# Fitting a helical minibinder to the loops of a bacterial ester cyclase

A site made mostly of loops poses a mixed chemical problem. Its exposed backbone needs hydrogen-bond partners, its charged side chains need countercharges or water, and its scattered hydrophobic groups need cover. Here such a site, on a bacterial ester cyclase, was paired with a 91-residue helical minibinder.

Target sequence: MSTTRELHRAVYEAVPDRDFERLREIYHPDCSYTGGDGVEHRGVAAVLAVVETFTTAFPDLAIEIRHQHLPSQSVSIVEYVFAGTHRGDLEGIPPTGRRMEVVACSVVEVREGRIGWERDYYDTLALMEQLGVAGNRLDGNP

Starting binder: SAERERIIIRIILWLFIVAYAKDEEILREFLNKVKKELEKLREKGYGDEILKEILREVKEYEGKSPSAIQEWAEKANKRLKEFLRELQRRS

The predicted pose of the binder on its target:
Amino acid sequence: MSTTRELHRAVYEAVPDRDFERLREIYHPDCSYTGGDGVEHRGVAAVLAVVETFTTAFPDLAIEIRHQHLPSQSVSIVEYVFAGTHRGDLEGIPPTGRRMEVVACSVVEVREGRIGWERDYYDTLALMEQLGVAGNRLDGNP
Amino acid sequence: SAERERIIIRIILWLFIVAYAKDEEILREFLNKVKKELEKLREKGYGDEILKEILREVKEYEGKSPSAIQEWAEKANKRLKEFLRELQRRS
Repeated sequence: MSTTRELHRAVYEAVPDRDFERLREIYHPDCSYTGGDGVEHRGVAAVLAVVETFTTAFPDLAIEIRHQHLPSQSVSIVEYVFAGTHRGDLEGIPPTGRRMEVVACSVVEVREGRIGWERDYYDTLALMEQLGVAGNRLDGNP
Repeated sequence: SAERERIIIRIILWLFIVAYAKDEEILREFLNKVKKELEKLREKGYGDEILKEILREVKEYEGKSPSAIQEWAEKANKRLKEFLRELQRRS
């Protein structure tokens, strides 16, 4: 049986490897995930779709865990960096060829030996700026 | 439905991109994506009032200045996020 510490870290090993079979074992079937945009994805299939989106957009996606905190037996907090080169479609954003590197913080709660709830915090605007699609507000004048 | 929610999630992202687009070309590209996807939802029979309102507003704002479009898009993004939360609460 994997501990909460081990289970949360296993996500970041499995994602870059596109190990969807392992991810399905890590997440509870009825899990929820809220990403950096504040949008909730419900159920393991929806979470795997998010992983598929990011690993398609960034085939060289790499993840580095910076810190892990264990406030309880069932809760883990991981500070990490994800980085990659935008070489595939990202939800309708065609590949820009640009490299991104984004600091993130993930909070999970484990239930029944699986991740039942996850909230991921990262700066979506910073990501889009690094990809070259976002910037300062346009001015109808100069 | 799960299909409607997935499409709405995509539109939410595209409105965010419109609101913060670095240039007019990107702004116009993603505004058009929003319009087309809302038209698809209507064709599939999803008649939620908010979706109709946002589609009408896209057509109204297409001819306005980039800054006006971006201000509108930021507000539309927030409105659609709230609608999605309400849908998820009911399901």

All structures and binding effects described here were computed, and none was tested by experiment.

The binder's first helix lay against the target's loops around Val39 and Glu91 and its helical residues Thr124 and Leu125. The following turn met the target loop from Gly132 to Leu138, and the fourth helix reached both that loop and the target's Asp37 to Arg42. Every mutation below was made in the binder, and the partners named for it belong to the target.

## 1. Positions 10, 26, 30 and 74

Glycine went in place of Arg10, tyrosine in place of Ile26, methionine in place of Phe30 and arginine in place of Glu74. Arg10 and Glu74 had formed salt bridges with the target's Glu91 and Arg137. Ile26 had rested on Val133, and Phe30 on Gly92 and Ile93.

Once these were in the sequence, predicted affinity was far lower. No reliable binding arrangement emerged. Removing one bridging charge and reversing the other plausibly contributed.

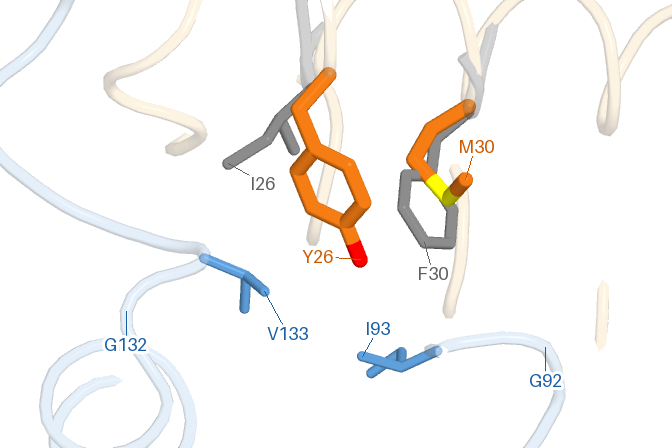
Tyrosine at 26 and methionine at 30, laid onto the earlier pose near target Gly92, Ile93, Gly132 and Val133, with old side chains gray, new ones orange and target residues blue. Dashes in these pictures mark polar contacts in a single prediction; the text counts only contacts that most of the models share.

## 2. Positions 10, 13, 19 and 70

This step put phenylalanine in place of both Arg10 and Gln70, glutamine in place of Leu13 and asparagine in place of Ala19. Arg10 and Leu13 had contacted the target's Glu91, and Ala19's backbone had hydrogen-bonded to Arg137. Gln70 had lain against Arg137 and Leu138, bonding to the latter's backbone.

Relative to the best design so far, modeled binding deteriorated sharply. The binder's placement became uncertain, perhaps because phenylalanine could replace neither a salt bridge nor a hydrogen bond.

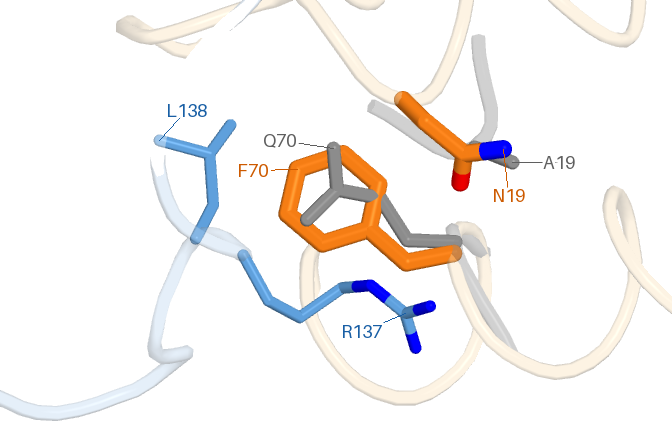
Phenylalanine at 70 and asparagine at 19, laid onto the earlier pose beside target Arg137 and Leu138.

## 3. Positions 16 and 19

Methionine was set in place of Phe16, which had covered the target's Thr124 and Leu125, and leucine in place of Ala19, the backbone partner of Arg137.

Under these mutations, predicted affinity went down steeply. Met16 touched Thr124 and Met128, while Leu19 made no lasting contact. The binder's Lys22 and Gln70 also lost hydrogen bonds, suggesting that the whole target loop was held less well.

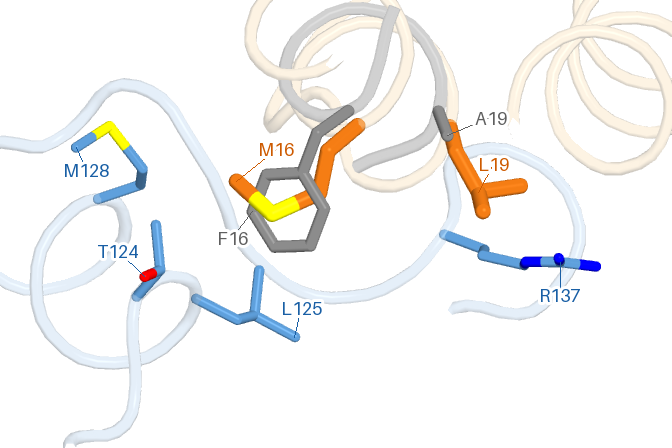
Methionine at 16 and leucine at 19 with target Thr124, Leu125, Met128 and Arg137.

## 4. Positions 70 and 74

Asparagine stood in place of Gln70, and tyrosine in place of Glu74. The old pair had held the target's Arg137 and Leu138 through packing, a hydrogen bond and a salt bridge.

In the model, this seemed to hurt binding badly. Neither new residue engaged the target steadily, and the binder shifted, gaining packing along its first helix but loosening at Lys22. Asparagine was probably too short, and tyrosine offered no countercharge.

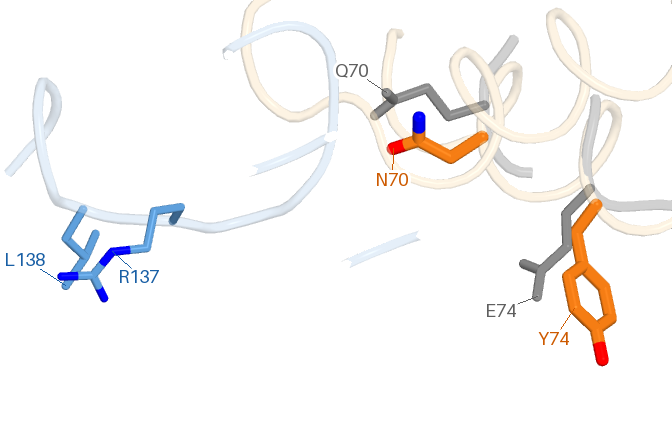
Asparagine at 70 and tyrosine at 74 with target Arg137 and Leu138.

## 5. Positions 14, 22, 27 and 88

Glutamate went in place of Trp14, leucine in place of Lys22, methionine in place of Leu27 and histidine in place of Gln88. Trp14 had bonded to the target's Glu91 backbone, Lys22 had gripped Gly132 to Ala134, Leu27 had grazed Leu138, and Gln88 had bonded to Glu40 and Arg42.

With all four present, expected affinity was much lower. The model found no dependable placement. One possible cause was that Glu14 brought negative charge near Glu91 and could not donate the old hydrogen bond.

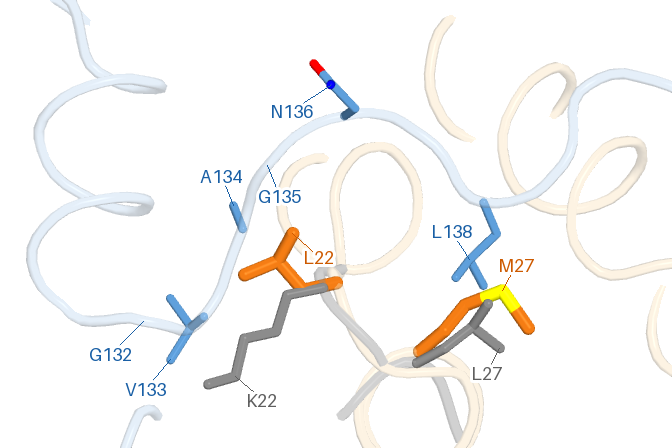
Leucine at 22 and methionine at 27 with target Gly132 to Asn136 and Leu138.

## 6. Positions 22 and 73

This step put alanine in place of Lys22 and glycine in place of Ala73. Lys22 had packed along the target's Gly132 to Ala134, bonding to the backbones of Gly132 and Val133. Ala73 had no regular partner.

Against the best design so far, predicted binding improved, and both mutations were kept. Ala22 retained the backbone-to-backbone bond with Val133 and the packing on Val133 and Ala134, while Gly73 stayed clear of the target. A methyl group apparently sufficed at 22, but the contacts did not explain the gain.

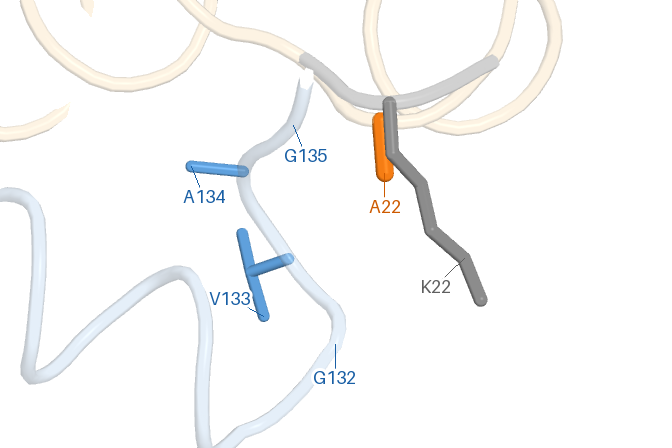
Alanine at 22 with target Gly132 to Gly135.

## 7. Positions 16 and 22

Tyrosine was set in place of Phe16, which had rested on the target's Thr124 and Leu125, and leucine in place of Ala22, the partner of Val133 and Ala134.

Under this pair, computed affinity fell greatly. Tyr16 kept its packing and even added a hydrogen bond to Leu125's backbone. Leu22 kept the backbone bond but packed on Gly132 instead of Val133. Branched bulk in the turn, or the cost of burying a hydroxyl, may have outweighed the new bond.

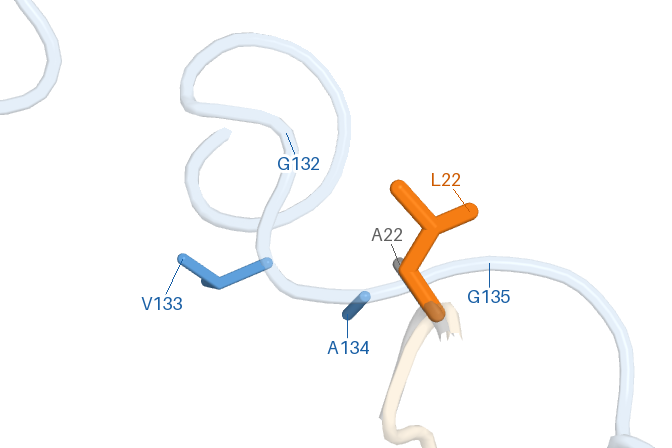
Leucine at 22 with target Gly132 to Gly135.

## 8. Positions 9, 23, 26 and 71

Arginine stood in place of Ile9, tyrosine in place of Asp23, valine in place of Ile26 and valine in place of Glu71. Ile9 had packed against the target's Val39 and His41, and Ile26 against Val133. Asp23 and Glu71 had only brushed Leu138 and Arg137, respectively.

The calculation suggested serious harm to binding. Without a trustworthy structure of the complex, no single mutation could be blamed.

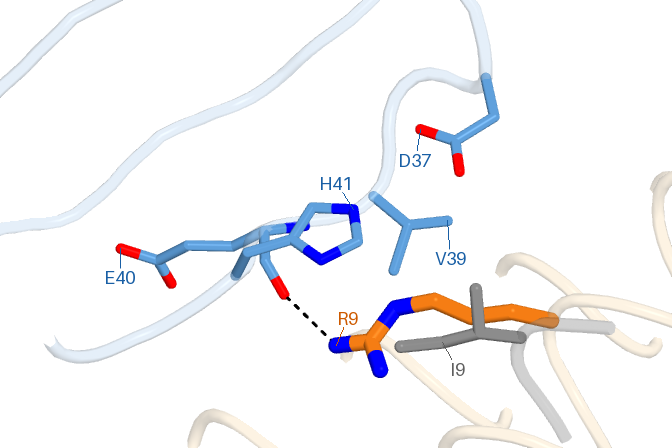
Arginine at 9 with target Asp37, Val39, Glu40 and His41.

## 9. Positions 13 and 88

Asparagine went in place of Leu13, which had leaned on the target's Glu91, and tyrosine in place of Gln88, which had bonded to Glu40 and Arg42 and packed on the latter.

Once both were introduced, predicted affinity was lower. Asn13 hydrogen-bonded to Asp37 and Glu91, and Tyr88 preserved the old contacts while adding packing on Glu40. Polar groups must shed water to pair up, so the new bonds may not have repaid the loss of leucine's hydrophobic surface.

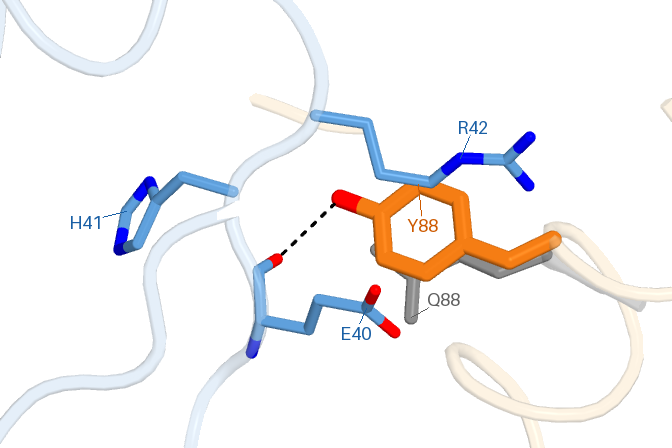
Tyrosine at 88 with target Glu40, His41 and Arg42.

## 10. Positions 9 and 14

This step put arginine in place of Ile9, the neighbor of the target's Val39 and His41, and histidine in place of Trp14, the donor to Glu91's backbone.

Compared with the best design so far, modeled binding improved, and the pair was carried forward. Arg9 kept the packing, formed a salt bridge with Asp37, and hydrogen-bonded to His41 and the backbones of Val39 and Glu40. His14 preserved the Glu91 bond, and the binder's Leu13 now reached Ile93. Arginine's long stem and charged tip seemed well suited to this acidic loop, although its effect was not isolated. The loss in step 8 may therefore have come from its companions.

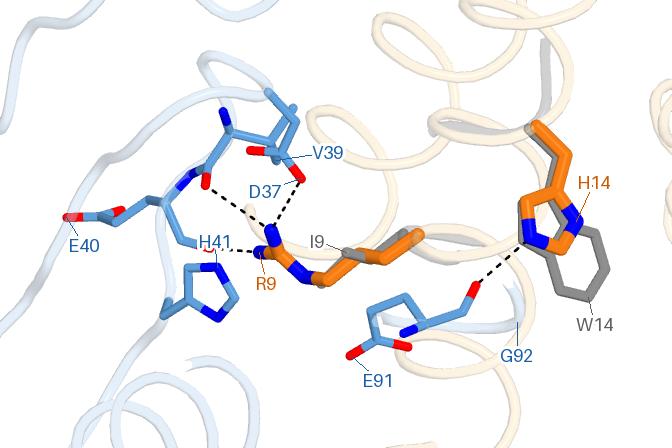
Arginine at 9 and histidine at 14 with target Asp37, Val39, Glu40, His41, Glu91 and Gly92.

## 11. Positions 23 and 67

Phenylalanine was set in place of Asp23, which had grazed the target's Leu138, and tyrosine in place of Ser67, which had touched Asp139.

Under these mutations, expected affinity dropped sharply. Both rings merely skimmed the target, and packing was lost at the binder's Leu13, Ala22 and Lys81. The added bulk may have unseated the binder.

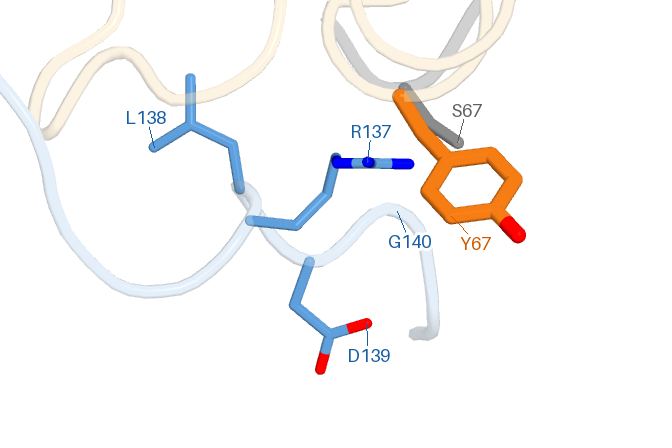
Tyrosine at 67 with target Arg137 to Gly140.

## 12. Positions 19, 70, 74 and 85

Phenylalanine stood in place of Ala19, alanine in place of Gln70, methionine in place of Glu74 and glutamate in place of Arg85. The first three had held the target's Arg137 and Leu138, and Arg85 had bonded to Gly38's backbone.

This set appeared to hurt predicted binding. None of the new residues kept a stable contact, so the loss probably reflected polar links removed without replacement.

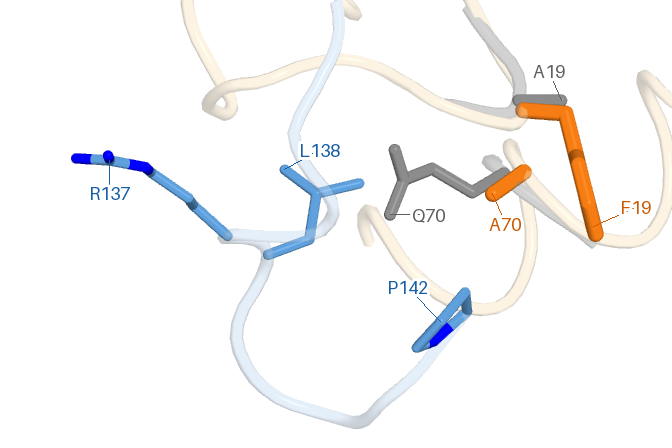
Alanine at 70 and phenylalanine at 19 with target Arg137, Leu138 and Pro142.

## 13. Positions 20 and 65

Histidine went in place of Tyr20, which had packed on the target's Leu125 and bonded backbone to backbone with Gly135. Glycine went in place of Ser65, which had no steady partner.

With these in the sequence, predicted affinity was about the same, and neither was kept. His20 reproduced tyrosine's contacts and Gly65 added none, suggesting that a smaller ring was adequate at 20.

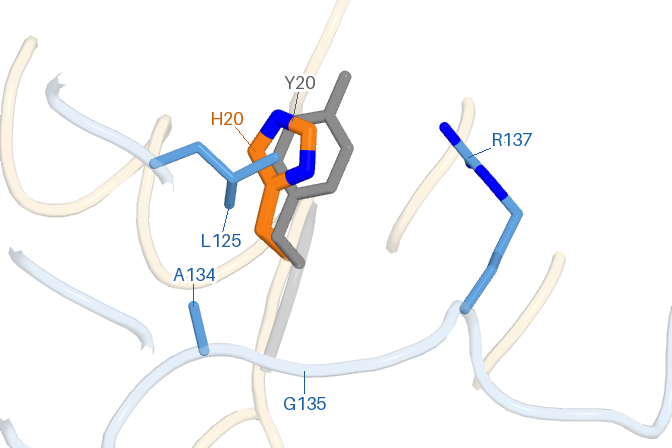
Histidine at 20 with target Leu125, Ala134, Gly135 and Arg137.

## 14. Positions 19, 21, 67 and 81

This step put glutamate in place of Ala19, glutamine in place of Ala21, arginine in place of Ser67 and tryptophan in place of Lys81. Ala19 had bonded to the target's Arg137, Ala21 had skimmed the same loop, and Ser67 had touched Asp139. Lys81 had bonded to Asp37's backbone and lain against Val39.

Relative to the best design so far, computed binding deteriorated greatly. No convincing complex formed. All four side chains had grown, making crowding a plausible cause.

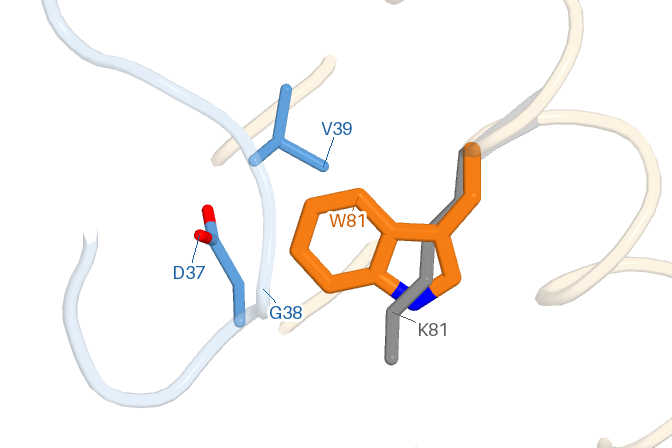
Tryptophan at 81, laid onto the earlier pose beside target Asp37, Gly38 and Val39.

## 15. Positions 5 and 22

Phenylalanine was set in place of Glu5, which had no lasting contact, and glycine in place of Ala22, which had held the target's Val133 and Ala134.

Under this pair, predicted affinity went down. Phe5 found no partner, and Gly22 lost the backbone bond, only brushing the loop. The binder's Arg9 also lost its salt bridge and its bonds to the target backbone. Glycine may have left the turn too flexible, or Phe5 may have disturbed nearby Arg9.

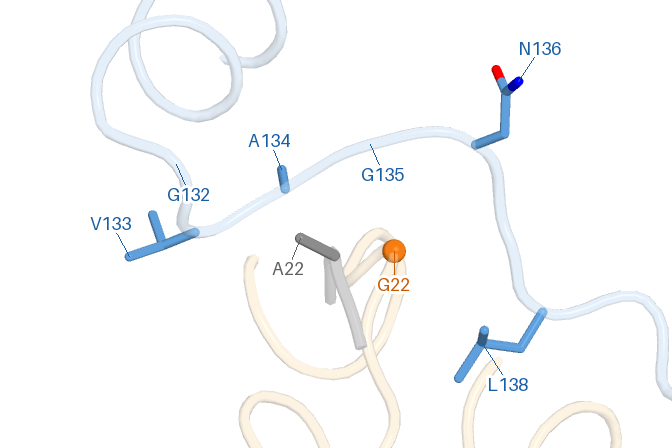
Glycine at 22 with target Gly132 to Asn136 and Leu138.

## 16. Positions 20, 23, 44 and 71

Histidine stood in place of Tyr20, serine in place of Asp23, isoleucine in place of Lys44 and aspartate in place of Glu71. Tyr20 had contacted the target's Leu125 and Gly135, Asp23 had grazed Leu138, and Glu71 had grazed Arg137. Lys44 had no regular partner.

In the model, the combination seemed to help binding, and all four were kept. Asp71 took over the salt bridge to Arg137 from the binder's Glu74, and Ser67's backbone gained a hydrogen bond to that arginine. Contacts at 20, 23 and 44 were unchanged. Given step 13, histidine was an unlikely source of the gain. A better grip on Arg137 was a plausible one.

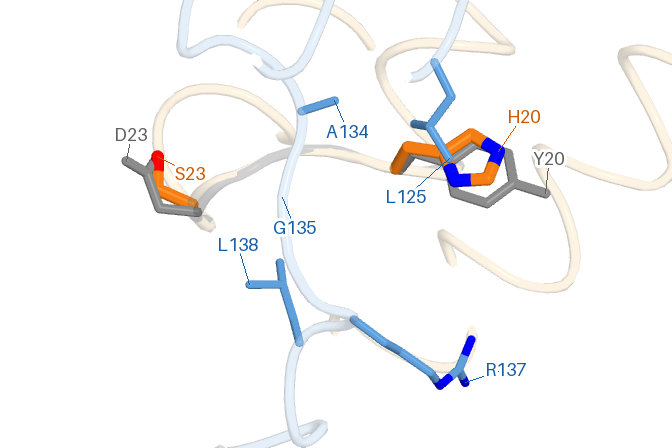
Histidine at 20 and serine at 23 with target Leu125, Ala134, Gly135, Arg137 and Leu138.

## What the target wants from a binder

The best design overall combined the mutations of steps 6, 10 and 16. It was predicted to bind far better than the starting binder, with a confidently modeled interface.

Final binder: SAERERIIRRIILHLFIVAHAASEEILREFLNKVKKELEKLREIGYGDEILKEILREVKEYEGKSPSAIQDWGEKANKRLKEFLRELQRRS

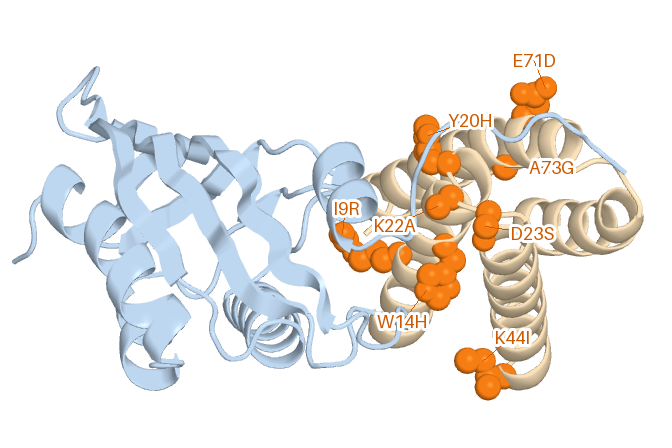
The whole final complex, with the target pale blue, the binder pale orange and side chains that differ from the start as orange spheres.

The predictions favored a hydrophobic center, with the binder's Leu13, Phe16, Ile17, Ile26 and Phe30 covering the target's Ile93, Leu125, Met128 and Val133. Around it they favored matched charges: arginine at 9 for the target's Asp37, arginine at 10 for Glu91, and an acid at 71 or 74 for Arg137. Exposed target backbone was met by a ring donor at 14, glutamine at 70 and 88, Lys81 and Arg85. Beside the target's Gly132 to Leu138 loop, the preferred designs had alanine at 19 and 22, tyrosine or histidine at 20, and small polar residues at 23 and 67.

The predictions disfavored designs with larger side chains at 19, 23 or 67, leucine or glycine at 22, or replacements for Arg10, Leu13, Phe16 or Gln70. Because mutations always came in groups, these preferences were inferences from combinations, and added hydrogen bonds did not by themselves guarantee better predicted binding.